# Nanobody mutations against a UbiK family protein

The target is an accessory factor UbiK family protein from Cyanobacteriota.

Target sequence: MTSPTDTATPQVSIEEITELITEFEKYRERLMRETLDAAKKAKMSKKETMARLEPELAQIEAALTQLRAQLATLVPETAADAS

Starting nanobody (VHH), numbered sequentially along the chain: QVQLVESGGGLVQPGGSLRLSCAASGFSSEFLEYLSMGWFRQAPGQGLEAVAAITGRGGRTYYADSVKGRFTISRDNSKNTLYLQMNSLRAEDTAVYYCAAGVGLTLNDPAYYDYWGQGTLVTVSS

Structure prediction before any mutation:
Amino acid sequence: MTSPTDTATPQVSIEEITELITEFEKYRERLMRETLDAAKKAKMSKKETMARLEPELAQIEAALTQLRAQLATLVPETAADAS
Amino acid sequence: QVQLVESGGGLVQPGGSLRLSCAASGFSSEFLEYLSMGWFRQAPGQGLEAVAAITGRGGRTYYADSVKGRFTISRDNSKNTLYLQMNSLRAEDTAVYYCAAGVGLTLNDPAYYDYWGQGTLVTVSS
Repeated sequence: MTSPTDTATPQVSIEEITELITEFEKYRERLMRETLDAAKKAKMSKKETMARLEPELAQIEAALTQLRAQLATLVPETAADAS
Repeated sequence: QVQLVESGGGLVQPGGSLRLSCAASGFSSEFLEYLSMGWFRQAPGQGLEAVAAITGRGGRTYYADSVKGRFTISRDNSKNTLYLQMNSLRAEDTAVYYCAAGVGLTLNDPAYYDYWGQGTLVTVSS
């Protein structure tokens, strides 16, 4: 039979959060690269292109801020000084 | 701007079923694929309880012990919609149910959800 009810608190690994941060960083880089390349072919200015990207970039940056804050709650402070 | 809108709440008899929906808007579809989404509930006089949640990538799920085997969470990224199928409903399932979304991976902690709906009332009564 199943064990007694635990707290049902899933443990989030540092690796899972770090992987998601990396995925968002790669997403941001790809979004920038692909959009700037397409805009260059369409002869749109870089300034105009960055303004059109800004809403999606803001969502990505907010997500990264939240994930980095969650990661910080899991990483012991002394581990950052260990090297 | 991100908006989450719940629907499907209502009055149902014990033993009955309901399906809650949560429509997400204001995300690009690629960004939404990375979001964890979940259902939280609050009964009168009680704190907020995590009911079920699902990560965006990988499809990892959480269910509260009180709902395992009765509730099923799912999402349809092509419709930007999260679902909660609620079967075998009991009076203690009566609550306001909130849809929530965020990028945190601690699925049962409301502090890691940054986007919240307004809630939909589910009442289980004869």

All structures and binding outcomes here are computed predictions, with no experimental measurements behind them.

## The CDR loops and the target helices

Mutant 1 puts G58R into CDR2, where the glycine has no stable contact with the target. Its affinity is estimated to be higher than that of the starting nanobody. Arg58 lies against target Glu16 and forms a salt bridge with Glu19, so a positive charge probably suits this acidic stretch. G58R enters the parent sequence, the best design so far, on which each new mutant is built.

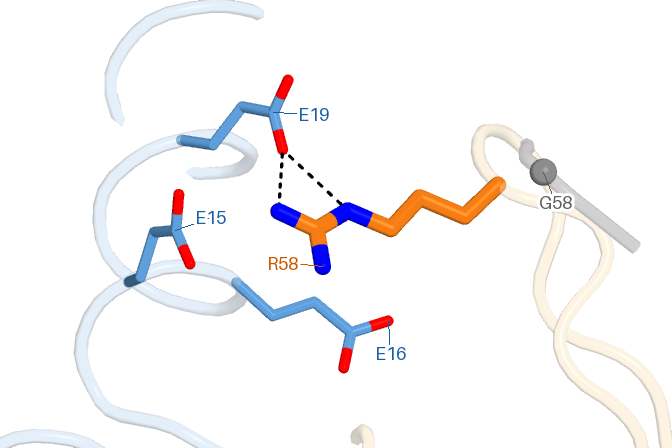
G58R beside target Glu15, Glu16 and Glu19, with the old side chain gray, the new one orange and target residues blue. In every panel, a dashed line is a polar contact in that particular model; the text follows the consensus of the predictions, so the two can differ.

Mutant 2, Y112E, replaces a CDR3 tyrosine resting on target Gln70. It is predicted to be a hit comparable to the parent sequence. Glu112 only grazes target Gln66 and Gln70, and binder Leu105 loses its backbone hydrogen bond to Gln70. The ring seems dispensable, but the mutation is not kept.

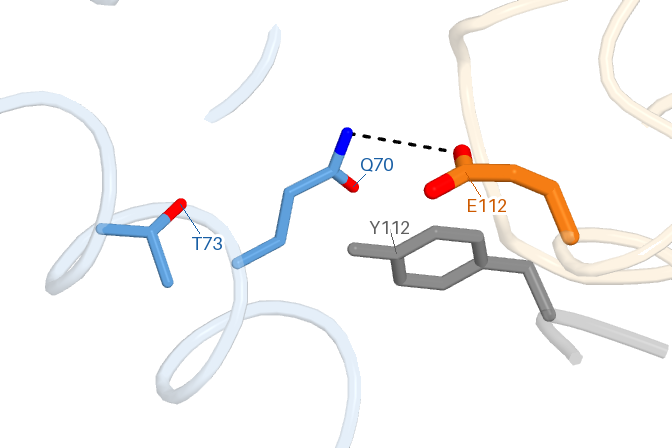
Y112E near target Gln70 and Thr73.

Mutant 3 combines F31I and N108D. In CDR1, Phe31 touches target Phe24, Tyr27, Gln59, Ile60 and Ala63, while CDR3 Asn108 brushes target Gln11. With both mutations, the complex is expected to form far less readily. Ile31 loses Phe24, Ala63 and a backbone hydrogen bond to Tyr27, and Asp108 makes no lasting contact. Poorer packing may contribute in this parent, though the two effects are not separated.

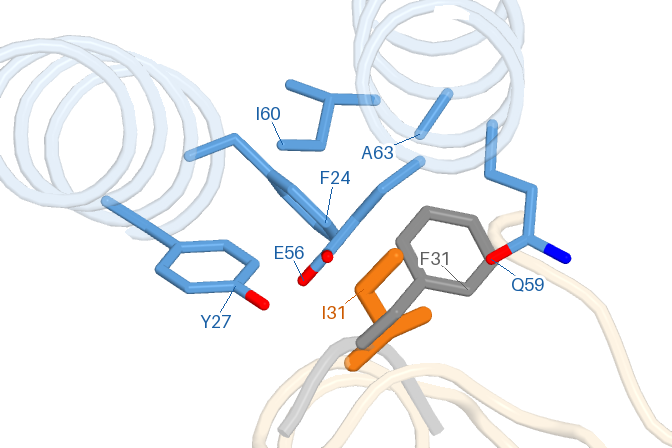
F31I among target Phe24, Tyr27, Gln59, Ile60 and Ala63.

Mutant 4 carries Y34L and R57L. CDR1 Tyr34 contacts target Leu20, Glu23, Phe24 and Tyr27, and CDR2 Arg57 forms a salt bridge with Glu23. This variant probably binds more strongly, according to the prediction. Leu34 keeps all but Tyr27, Leu57 trades the salt bridge for packing against target Glu19, Leu20 and Glu23, and binder Phe31 loses its backbone hydrogen bond. The leucines may together cover the nonpolar surface around Leu20 better. Both join the parent sequence.

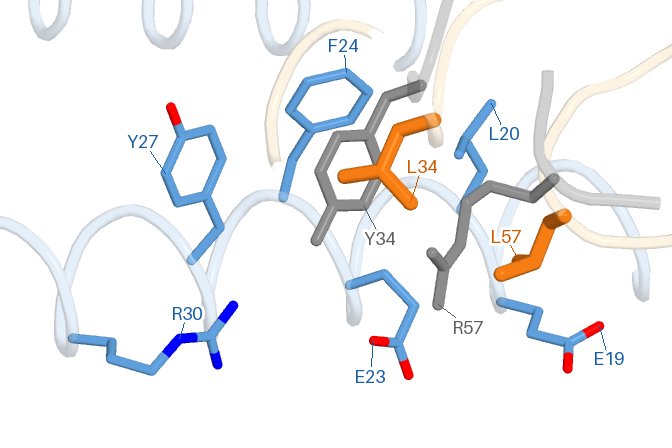
Y34L and R57L facing target Glu19, Leu20, Glu23, Phe24 and Tyr27.

Mutant 5 is N108D alone, at an asparagine that now lacks a steady partner. Its estimated affinity is close to that of the parent sequence, which stays unchanged. Asp108 is equally unengaged. This points toward F31I as the cost in mutant 3, although the parent differs.

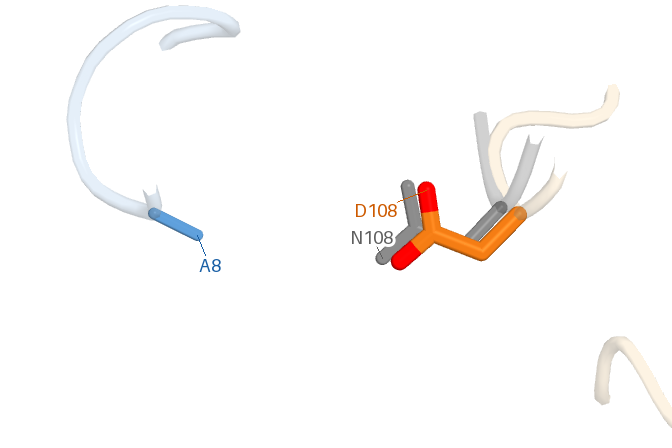
N108D near target Ala8.

## Around target Glu19, Leu20 and Tyr27

Mutant 6, R58K, replaces an arginine that touches target Glu16 and pairs with Glu15 and Glu19. The modelled result is a comparable hit. Lys58 retains only the Glu19 salt bridge, suggesting that this charge pair supplies most of the benefit. Arg58 stays.

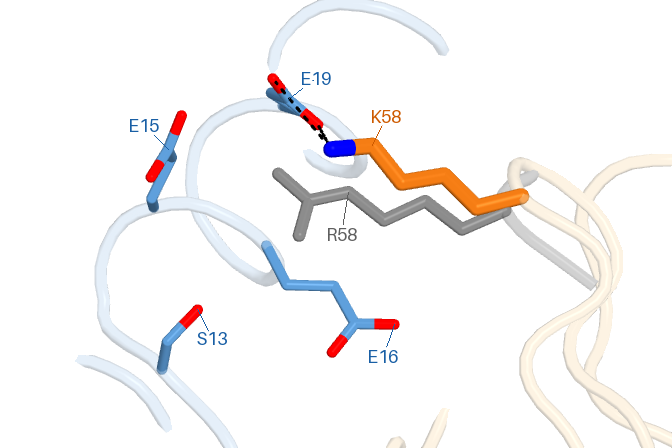
R58K beside target Glu15, Glu16 and Glu19.

Mutant 7 pairs S28I with L34I in CDR1. Ser28 hydrogen-bonds to target Tyr27 and Glu56, and Leu34 sits against target Leu20, Glu23 and Phe24. The complex is predicted to form much less readily. Ile28 touches the same partners without the hydrogen bonds, and Ile34, which branches nearer the backbone, misses Leu20. Either loss could be responsible.

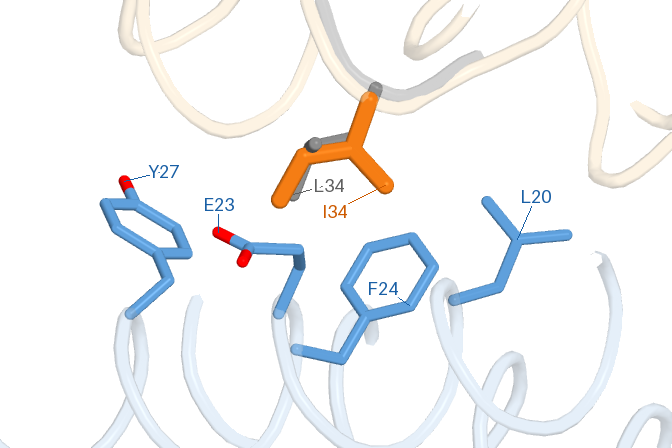
L34I with target Leu20, Glu23, Phe24 and Tyr27.

Mutant 8, S28Y with F31N, changes the same serine and the ring lying among target Phe24, Tyr27, Gln59 and Ile60. It is expected to bind less strongly. Tyr28 exchanges the serine's hydrogen bonds for contact with target Pro55, Glu56 and Gln59. Asn31 touches Tyr27 and hydrogen-bonds to Gln59 but leaves Phe24 and Ile60. The new contacts apparently fail to repay those lost.

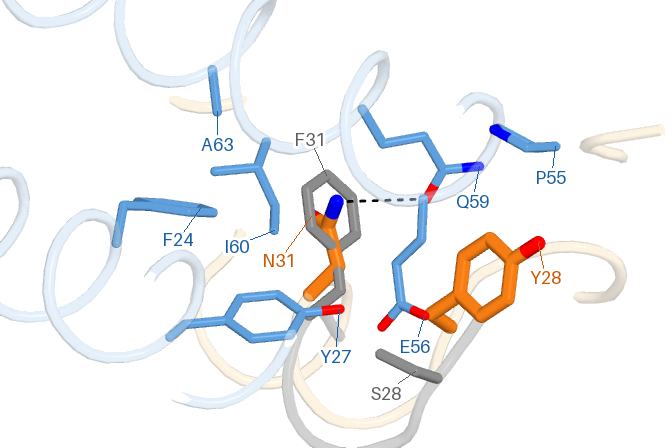
S28Y and F31N with target Phe24, Tyr27, Pro55, Glu56, Gln59 and Ile60.

Mutant 9 applies L34V and L57K to the leucines that together cover target Glu19, Leu20, Glu23 and Phe24. Its affinity is estimated to be far lower than that of the parent sequence. No reliable bound arrangement emerges, so contacts cannot explain the drop.

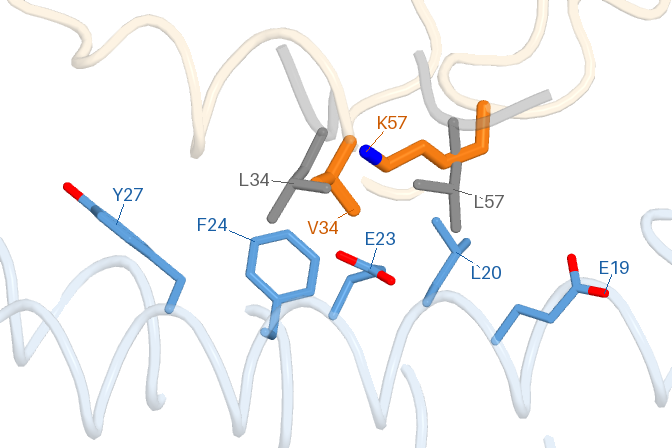
L34V and L57K with target Glu19, Leu20, Glu23 and Phe24.

## CDR3 and the surface around target Gln70

Mutant 10 introduces L105V and T106F. Binder Leu105 contacts target Val12, Glu16, Ile17 and Leu20, while Thr106 touches target Pro10 and hydrogen-bonds to Gln70. The pair gives a stronger predicted hit. The nanobody shifts, placing Val105 against target Ser13, Glu16 and Ile17, and Phe106 against Gln70 and Leu74. The backbones of binder Val103 and Val105 now hydrogen-bond to Gln70. These bonds and the ring's nonpolar contact plausibly explain the gain, and both mutations are carried forward.

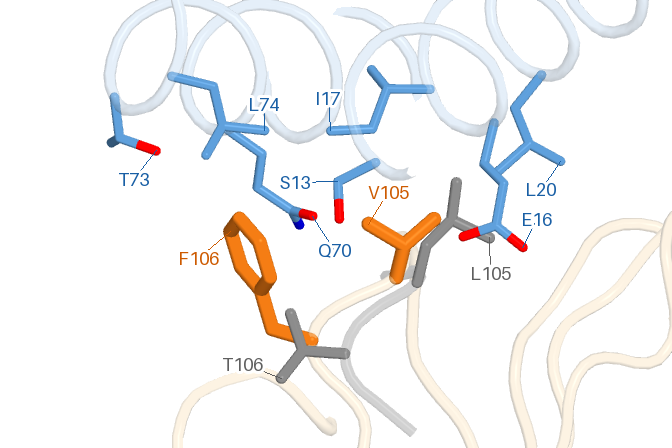
L105V and T106F with target Ser13, Glu16, Ile17, Gln70 and Leu74.

Mutant 11, G104M, adds a side chain where glycine skims target Leu20, Leu67 and Gln70. The modelled complex forms less readily. Met104 makes only glancing contacts, and the nanobody moves, gaining a backbone hydrogen bond to target Val12 but separating binder Phe31 from target Ala63 and binder Val105 from target Ser13. The parent's arrangement may leave too little room for methionine.

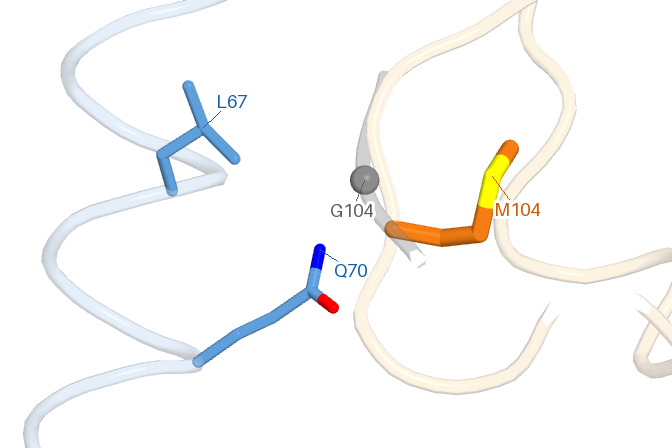
G104M near target Leu67 and Gln70.

Mutant 12 is N108M, at an asparagine that now touches target Asp6. It is predicted to bind less strongly. Met108 finds no stable partner, and the nanobody resettles, with Phe31 leaving target Ala63 and Arg58 switching a salt bridge from target Glu15 to Glu16. The cost may come from this rearrangement.

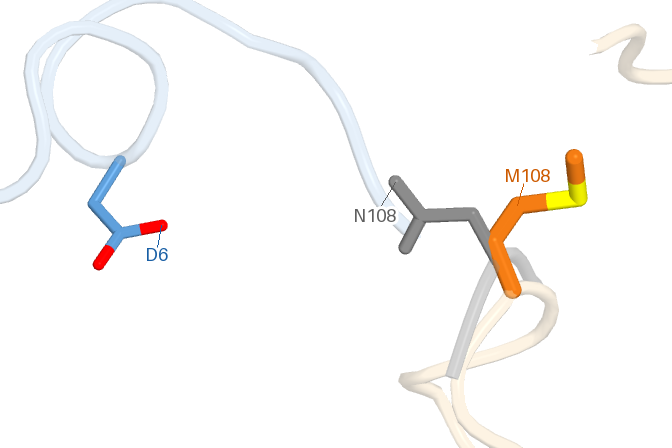
N108M near target Asp6.

Mutant 13 combines L34Y and F106R. Binder Leu34 covers target Leu20, Glu23 and Phe24, and Phe106 covers target Gln70 and Leu74. Estimated affinity is lower than that of the parent sequence. Tyr34 adds target Tyr27, while Arg106 gives up both ring contacts for a hydrogen bond to target Thr73. Losing Leu74, partly undoing mutant 4, or both could account for this.

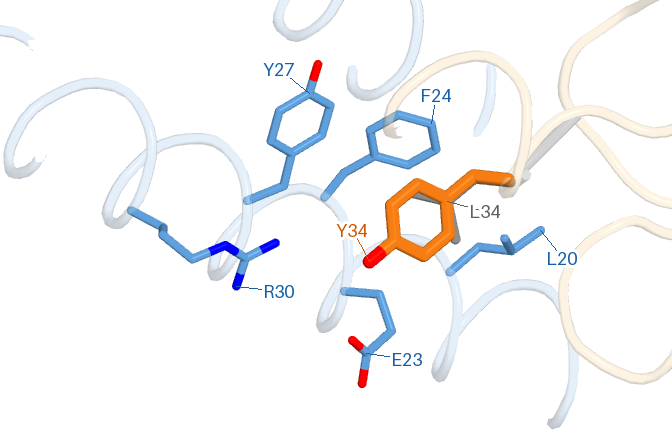
L34Y with target Leu20, Glu23, Phe24 and Tyr27.

## The CDR1 and CDR2 contacts

Mutant 14 carries E30Y and F31V. Binder Glu30 leans on target Tyr27 and forms a salt bridge with target Arg30, next to Phe31 in its site between the helices. This is computed to be a weaker hit. Tyr30 keeps Tyr27 and hydrogen-bonds to target Glu23, while Val31 reaches only Tyr27. The missing charge pair and the underfilled site are both plausible causes.

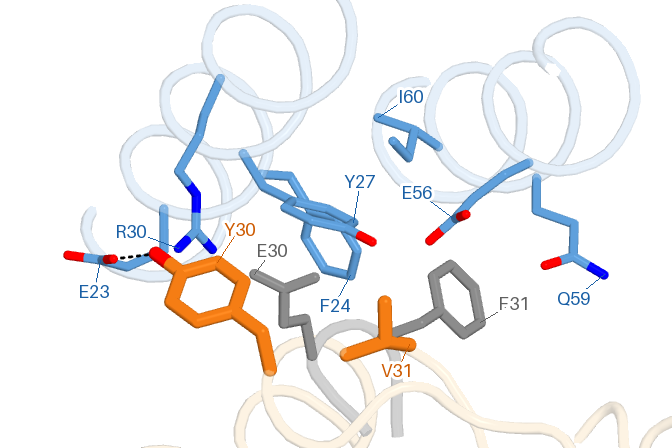
E30Y and F31V with target Glu23, Phe24, Tyr27, Arg30 and Ile60.

Mutant 15 makes R60N and Y62H in CDR2. Arg60 touches target Ala8 and pairs with Glu16, and Tyr62 rests on target Asp6. The complex is expected to form less readily. Asn60 hydrogen-bonds to Glu16, His62 bonds to the backbone of target Gln11, and the nanobody shifts, drawing its Val105 away from target Ser13 and Glu16. Removing a positive charge from this acidic region may contribute.

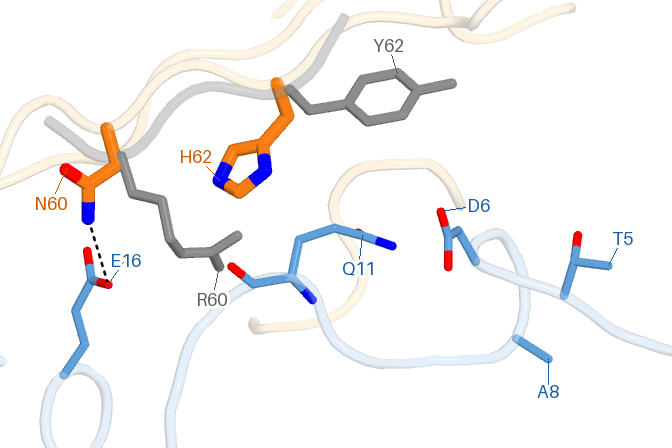
R60N and Y62H with target Asp6, Ala8, Gln11 and Glu16.

Mutant 16 pairs F31I with L57R. Binder Phe31 contacts target Phe24, Tyr27, Gln59, Ile60 and Ala63, and Leu57 contacts target Glu19, Leu20 and Glu23. The variant is predicted to bind about as strongly, and is not kept. Ile31 loses Ala63 but, unlike in mutant 3, holds Phe24 and adds target Glu56. Arg57 pairs with Glu23, and binder Gly26 and Phe27 engage target Gln59. Tolerance of isoleucine thus seems to depend on the surrounding sequence.

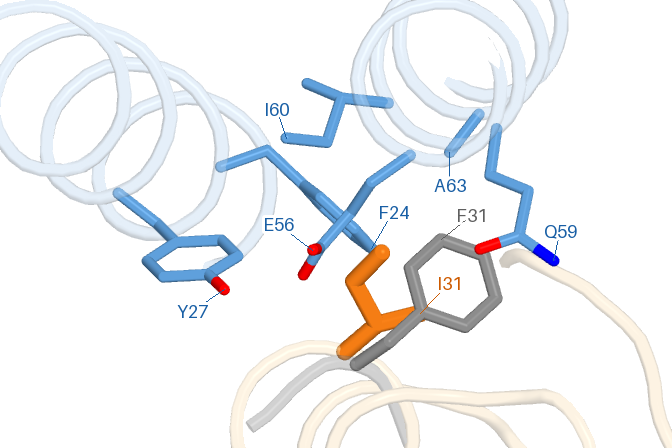
F31I with target Phe24, Tyr27, Glu56, Gln59 and Ile60.

Mutant 17, E30Q with F31Y, alters the glutamate paired with target Arg30 and that same ring. Its affinity is estimated to be close to that of the parent sequence, which is retained. Gln30 keeps target Tyr27 and hydrogen-bonds to Arg30. Tyr31 holds target Phe24, Tyr27 and Gln59, though not Ile60 or Ala63. These conservative mutations probably preserve enough of the original chemistry.

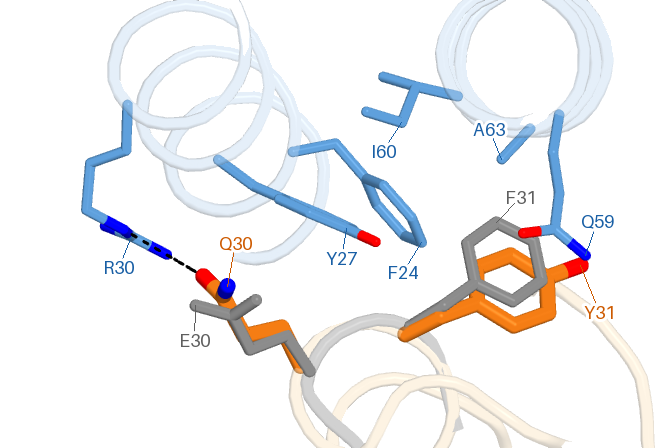
E30Q and F31Y with target Phe24, Tyr27, Arg30 and Gln59.

## The whole interface

The best design is mutant 10, which carries Y34L, R57L, G58R, L105V and T106F. It is predicted to bind far better than the starting nanobody, with a confidently modelled interface.

Final sequence: QVQLVESGGGLVQPGGSLRLSCAASGFSSEFLELLSMGWFRQAPGQGLEAVAAITGLRGRTYYADSVKGRFTISRDNSKNTLYLQMNSLRAEDTAVYYCAAGVGVFLNDPAYYDYWGQGTLVTVSS

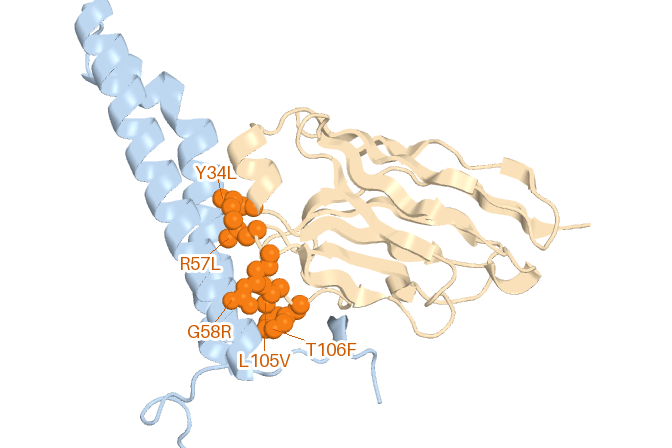
The final complex, with the target pale blue, the nanobody pale orange and side chains that differ from the start as orange spheres.

The predictions favor nonpolar coverage of the target's helices, bordered by matching charges. In CDR1, that means a small hydrogen-bonding residue at 28, a polar partner for target Arg30 at 30, and a hydrophobic side chain at 31 that reaches target Phe24. Leucines at binder 34 and 57 suit the surface around target Leu20, although arginine at 57 can be tolerated. Positive charges at binder 58 and 60 complement target Glu15, Glu16 and Glu19. In CDR3, the favored combination is Gly104, Val105 and Phe106, with backbone hydrogen bonds to target Gln70 and a ring against Leu74.

The predictions disfavor methionine at binder 104 or 108. They also disfavor designs with bulky residues at 28, valine or asparagine at 31, isoleucine or valine at 34, asparagine at 60, or arginine at 106, though these warnings all rest on paired mutations.